User: What is the target, and where does the binder sit? Here are the sequences.

Target: MCWKKANLDLFVDNIKPDRTPEDLLFQVMLDWGVDLALPIAKQSIQGKDVFFVDGNVLTACFDASGSIDETFVKELAKLQPLRVVFRDAGFKNSAVKINVEQIFKLMSPVTEVKCI

Starting minibinder: SEAERLLERAKRKYRRARRNFRKFLRRNAKSEAKRERLRRIFREHFRKELRKYFKSDRELEEFMNQ

Predicted starting complex, target first:
Amino acid sequence: MCWKKANLDLFVDNIKPDRTPEDLLFQVMLDWGVDLALPIAKQSIQGKDVFFVDGNVLTACFDASGSIDETFVKELAKLQPLRVVFRDAGFKNSAVKINVEQIFKLMSPVTEVKCI
Amino acid sequence: SEAERLLERAKRKYRRARRNFRKFLRRNAKSEAKRERLRRIFREHFRKELRKYFKSDRELEEFMNQ
């Protein structure tokens, strides 16, 4: 199960006027208590931008195109991040969203999963 | 007291986060519009996080404005 949207207020100010992935990463880092001084890298995986904070501490994909499938999720799970974030709107369908937790539970049980 | 220790710990955590946030802005926010947006997000986050340690909204705002 994706982490509950208890931090939905992260998006209230930024939903309409801006949709920069970097703004979303900032919000997630604040909400999860990730040190803002840590290095941030961006990489393209299967055509989607993926952010990495301090290596495997936080992995984030804010793609909202509805193209995230189980193959992509498994690719991120192989990296065994401590925390991973997806956009709800990015999943191809509800089955992929439901299966995200099972995929991480199987392939990377240490990973804390959040969907925003 | 325990409450005083928790308040001082929360203040230290906020001050550290504020220093790191200023570095983050210098590295990552080039337009004033983006800087203002991030400042608002930062303050709203910590206002919510810190409220329980202060007796009133006024005392919290006085601290955060230092």

Reply: It is a putative bacterial type III restriction-modification methylation subunit, possibly just one domain. The binder's two helices lie against a target helix bearing E22, D23, F26, L30 and D31, the following loop through V34, D35, L36 and A37, and strand residue I40. All structures and binding effects here are model predictions, and experiments might disagree.

User: The first trial is E44F, where the binder's second helix makes no steady target contact. What happens?

Reply: Predicted binding is about unchanged. F44 reaches target V12 to no evident benefit, so the starting design remains the reference, our best so far.

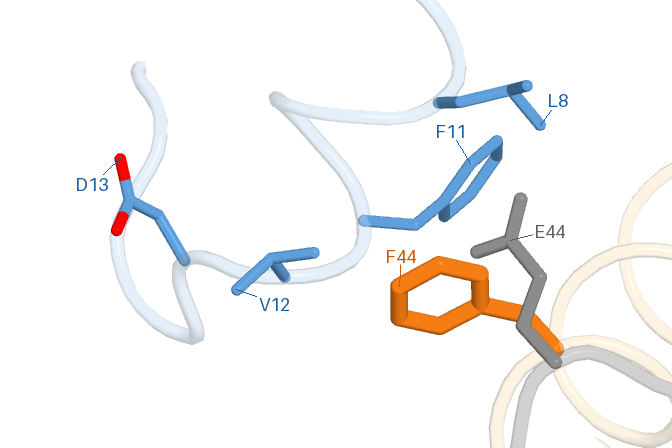
E44F near target F11 and V12, with the old side chain gray, the new one orange and target residues blue. The close-ups each come from a single predicted structure, whose polar contacts are dashed; only those that persist from model to model count as bonds in the text.

User: What about F46W? Binder F46 only grazes target L30.

Reply: Binding is expected to stay much the same. The larger ring still just grazes L30, suggesting a peripheral position.

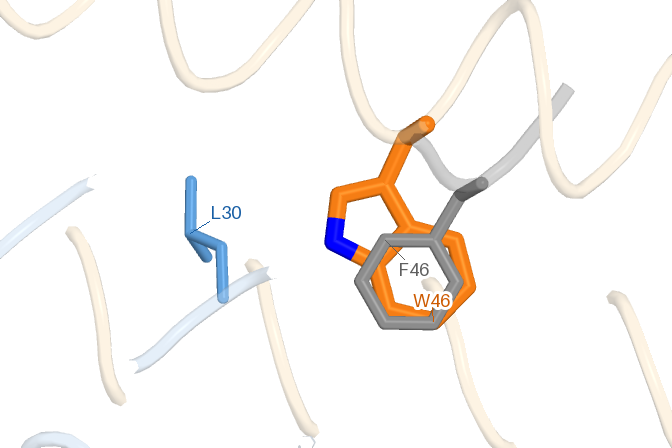
F46W beside target L30.

User: Binder R27 hydrogen-bonds to the backbone of target L36, and R37 forms a salt bridge with target D23. How does R27K with R37M fare?

Reply: The pair is predicted to diminish binding, and the variant cannot be placed reliably. Methionine cannot form that salt bridge, but either replacement could be responsible.

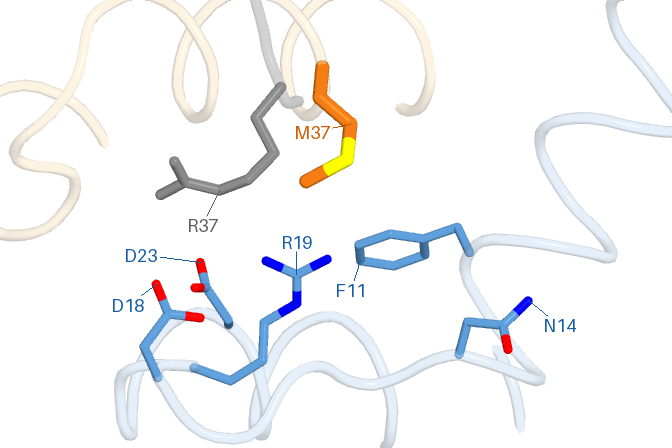
R37M near target R19 and D23.

User: And K23V, in the binder's first helix? That lysine has no steady target partner.

Reply: This is expected to be a much stronger binder and becomes the reference. V23 rests against target A37, and binder F24 gains contact with target M29. A compact nonpolar group probably suits this loop better than a flexible, charged one.

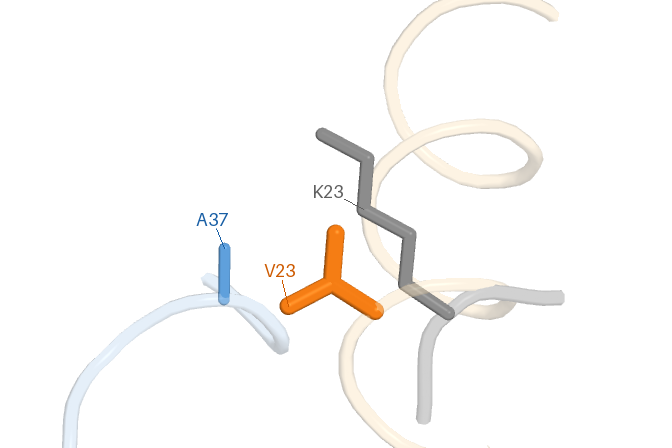
K23V beside target A37.

User: Next is N20G with F24M. Binder N20 hydrogen-bonds to target D35 and touches L36 and A37, while F24 meets target F26, M29, L36 and I40.

Reply: Predicted binding holds roughly level, so the reference stays. G20 only brushes the loop, and M24 keeps just target F26. The contacts don't explain why these losses cost so little.

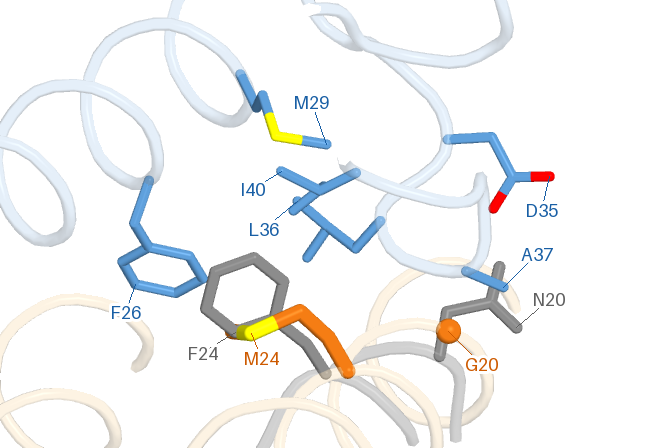
F24M and N20G with target F26, D35 and L36.

User: What of R27K with K55R? Binder R27 now bonds to the backbone of target A37, and K55, in a loop, has no steady contact.

Reply: Together they are predicted to diminish binding. K27 merely skims A37, R55 finds no partner, and binder F24 loses target M29. The missing hydrogen bond may matter, though neither replacement is isolated.

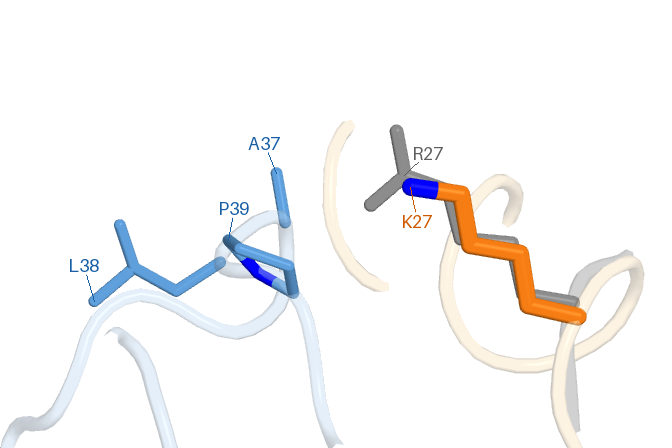
R27K beside target A37, L38 and P39.

User: How about K34E with R37Q? Binder K34 lightly touches target E22 and D23, while R37 pairs with D23 and lies near the like-charged target R19.

Reply: A much weaker binder is expected. The salt bridge disappears, Q37 makes only glancing contacts, and E34 sits by target E22. Removing positive charge and adding negative charge probably suits this acidic patch poorly.

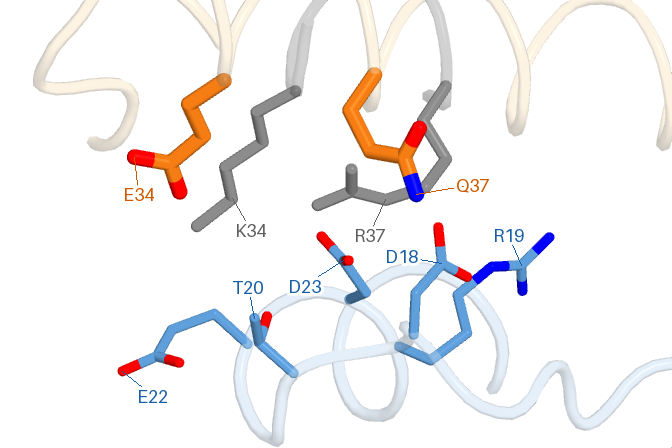
R37Q and K34E with target R19, E22 and D23.

User: What does F24I do? That binder ring lies against target F26, M29, L36 and I40.

Reply: It is predicted to diminish binding sharply, leaving no dependable pose. Since methionine was tolerated alongside N20G, the trouble may be isoleucine's branching near the backbone rather than loss of the ring.

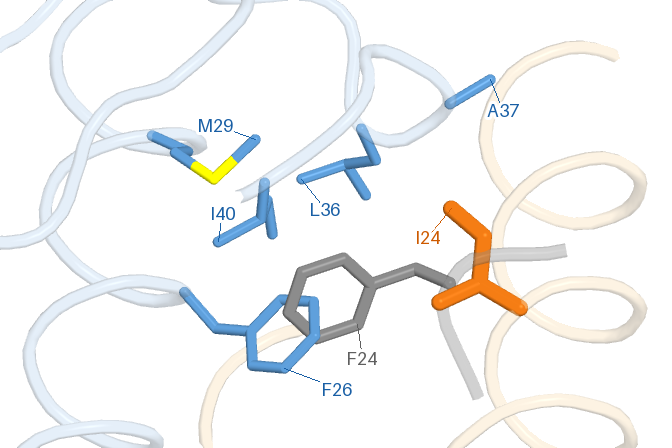
F24I among target F26, M29, L36 and I40.

User: And L38F, where the binder's leucine leans on target F26?

Reply: This replacement is predicted to boost binding and joins K23V in the reference. F38 touches target E22 as well as F26, so the broader ring probably covers the helix better. Binder I41 also gains target D23 and H45 hydrogen-bonds to target D31, although F24 loses target M29.

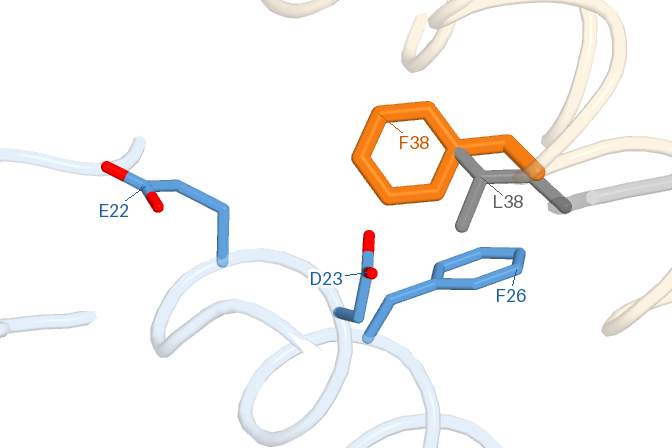
L38F with target E22, D23 and F26.

User: Binder F42 contacts target F26, L30 and L36. What follows from F42K?

Reply: The variant is expected to be a far weaker binder, and its placement is uncertain. Lysine would presumably bury a charge in a nonpolar patch.

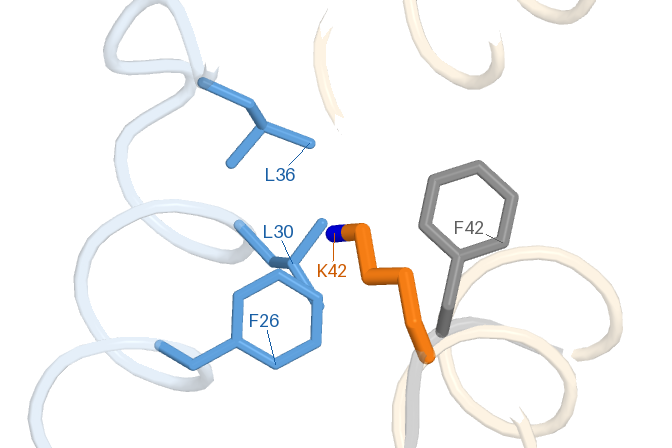
F42K, laid onto the earlier design's pose, with target F26, L30 and L36.

User: What if R37H replaces the binder arginine that pairs with target D23?

Reply: That is predicted to diminish binding. H37 hydrogen-bonds to D23, but a shorter, mostly neutral side chain seems a poor substitute for the salt bridge.

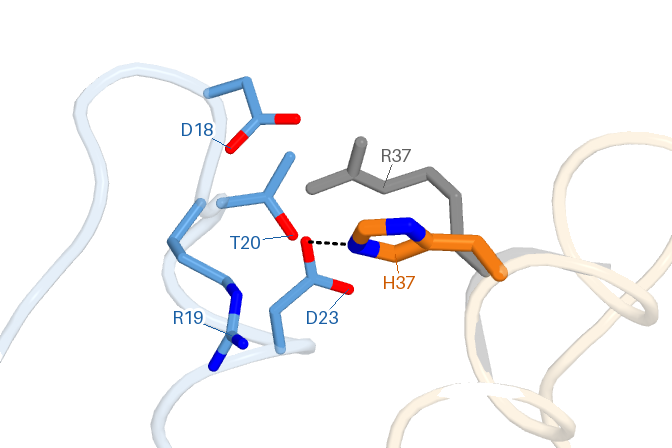
R37H near target R19 and D23.

User: Binder N28 just brushes target I40. How does N28I do?

Reply: Expect a much weaker binder. I28 contacts target E22 and I40, and R27 bonds to the backbone of target L38, but binder I41 loses target R19 and D23, and F42 loses target L30. The new contacts may come at the second helix's expense.

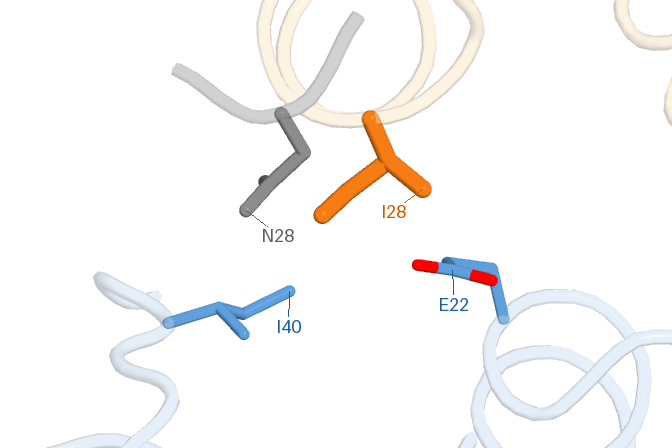
N28I with target E22 and I40.

User: And N28F, replacing that same asparagine at the edge of target I40?

Reply: It too is predicted to diminish binding greatly. F28 reaches the same target residues, and binder R27 again bonds to target L38's backbone. The contacts don't explain the drop, though both replacements put nonpolar bulk against charged E22.

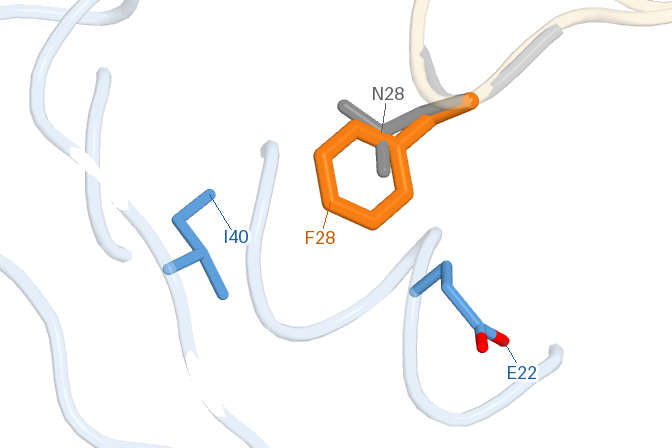
N28F with target E22 and I40, the old binder laid onto the new pose.

User: Suppose N28F comes with F38I, replacing the binder ring that covers target E22 and F26?

Reply: A far weaker binder is expected, with no trustworthy pose. N28F alone already fares badly, so the part played by F38I is unclear.

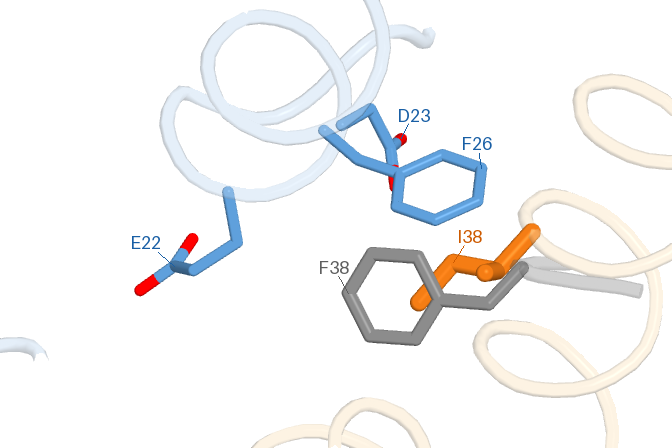
F38I with target E22, D23 and F26.

User: What about F38M with E44L? Binder F38 meets target E22 and F26, and E44 now skims target K16 and R19.

Reply: These are predicted to diminish binding substantially. M38 keeps F26 but loses E22, L44 has no steady partner, and binder I41 loses target R19 and D23. Reduced coverage or the loss of an acid near basic residues could each contribute.

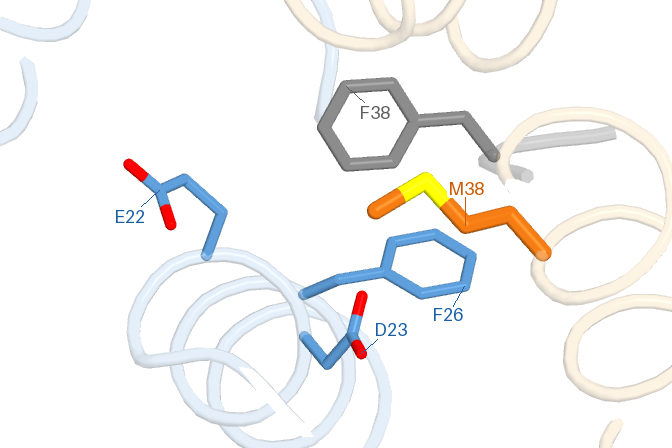
F38M with target E22, D23 and F26.

User: How does R27K fare alone, given the binder arginine's bond to the backbone of target A37?

Reply: Predicted binding hardly moves, and the reference keeps arginine. Lysine makes the same hydrogen bond here, so the earlier paired losses may reflect the partner replacements or the different reference designs.

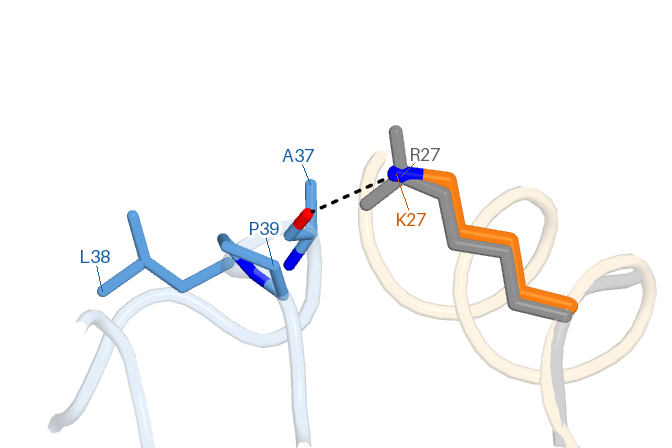
R27K next to target A37, L38 and P39.

User: Next is A17Q with F21L. Binder A17 grazes target L36, and F21 rests on target F26 and L36.

Reply: The result is expected to be a stronger binder, and both replacements enter the reference. Q17 lies against target L36 and hydrogen-bonds to the backbone of V34 and L36, while L21 keeps the old contacts. Binder H45 gains a bond to target L30's backbone, and I41 loses target D23. Glutamine plausibly anchors the loop, but the credit can't be divided.

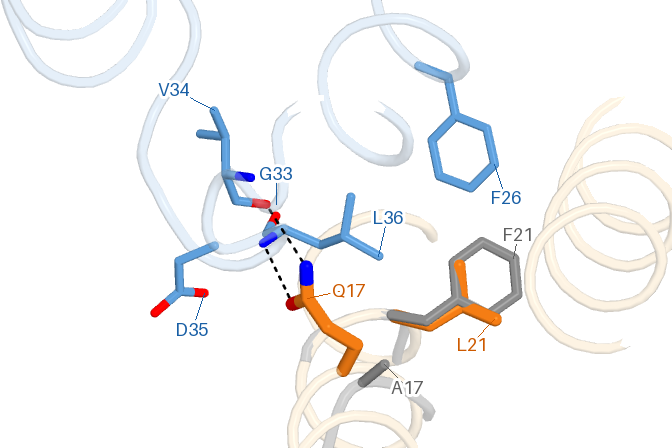
A17Q and F21L with target F26, V34 and L36.

User: And I41W? Binder I41 sits against target F26.

Reply: No real change in binding is predicted, so I41 stays. W41 spreads across target R19, D23, F26 and Q27. Binder F38 trades target E22 for D23, and F42 loses target F26, so gains and losses may cancel.

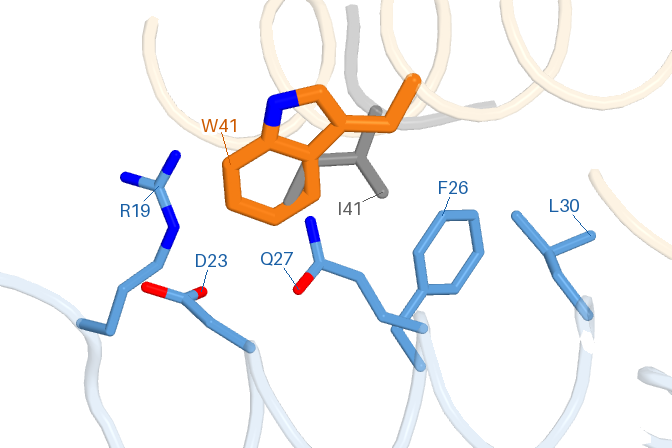
I41W with target R19, D23, F26 and Q27.

User: What about F24S? The binder ring currently touches target F26, L36 and I40.

Reply: It is predicted to diminish binding. S24 retains only L36, though binder I41 picks up target Q27. Serine is probably too small and polar to cover this patch.

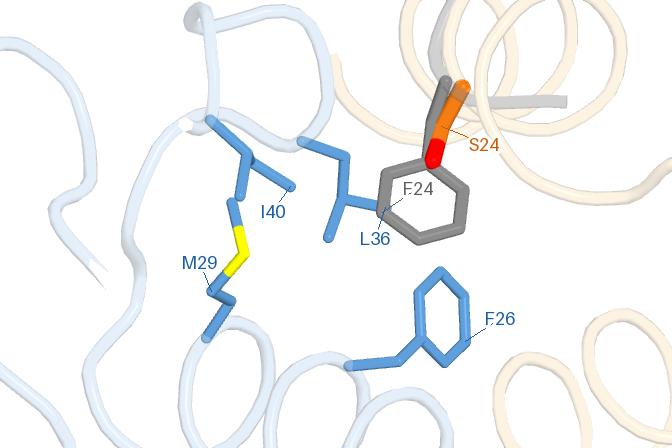
F24S among target F26, M29, L36 and I40.

User: Which design is best overall, and what does this target want?

Reply: The best carries A17Q, F21L, K23V and L38F. It is expected to be a much stronger binder than the start, and its interface is confidently modelled.

Final minibinder: SEAERLLERAKRKYRRQRRNLRVFLRRNAKSEAKRERFRRIFREHFRKELRKYFKSDRELEEFMNQ

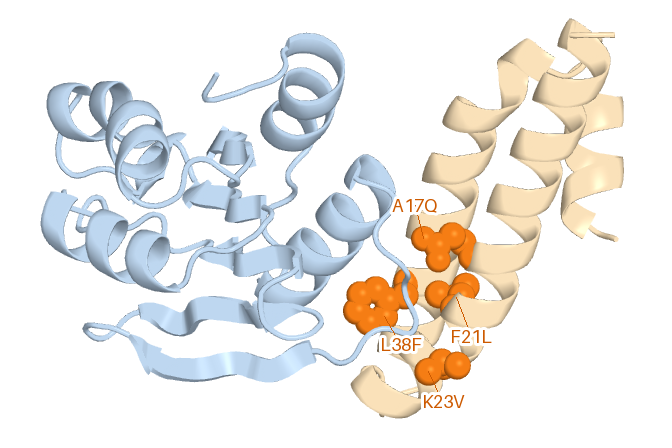
The final complex, with the target pale blue, the binder pale orange and side chains that differ from the start as orange spheres.

The predictions favor a nonpolar core over target F26, L30 and L36, built from binder L21, F24, F38, I41 and F42, with phenylalanine preferred at 24, 38 and 42. Along the target loop, they favor a compact nonpolar residue at binder 23, glutamine at 17 paired with leucine at 21, and arginine or lysine at 27 for a backbone hydrogen bond. On the target helix, binder R37 supplies a salt bridge to D23, and H45 bonds to L30 and D31.

They disfavor lysine at binder 42, isoleucine or serine at 24, bulky nonpolar residues at 28, and giving up the positive charge at 37. Large rings at 41, 44 or 46 bring no predicted gain, even when they touch more of the target.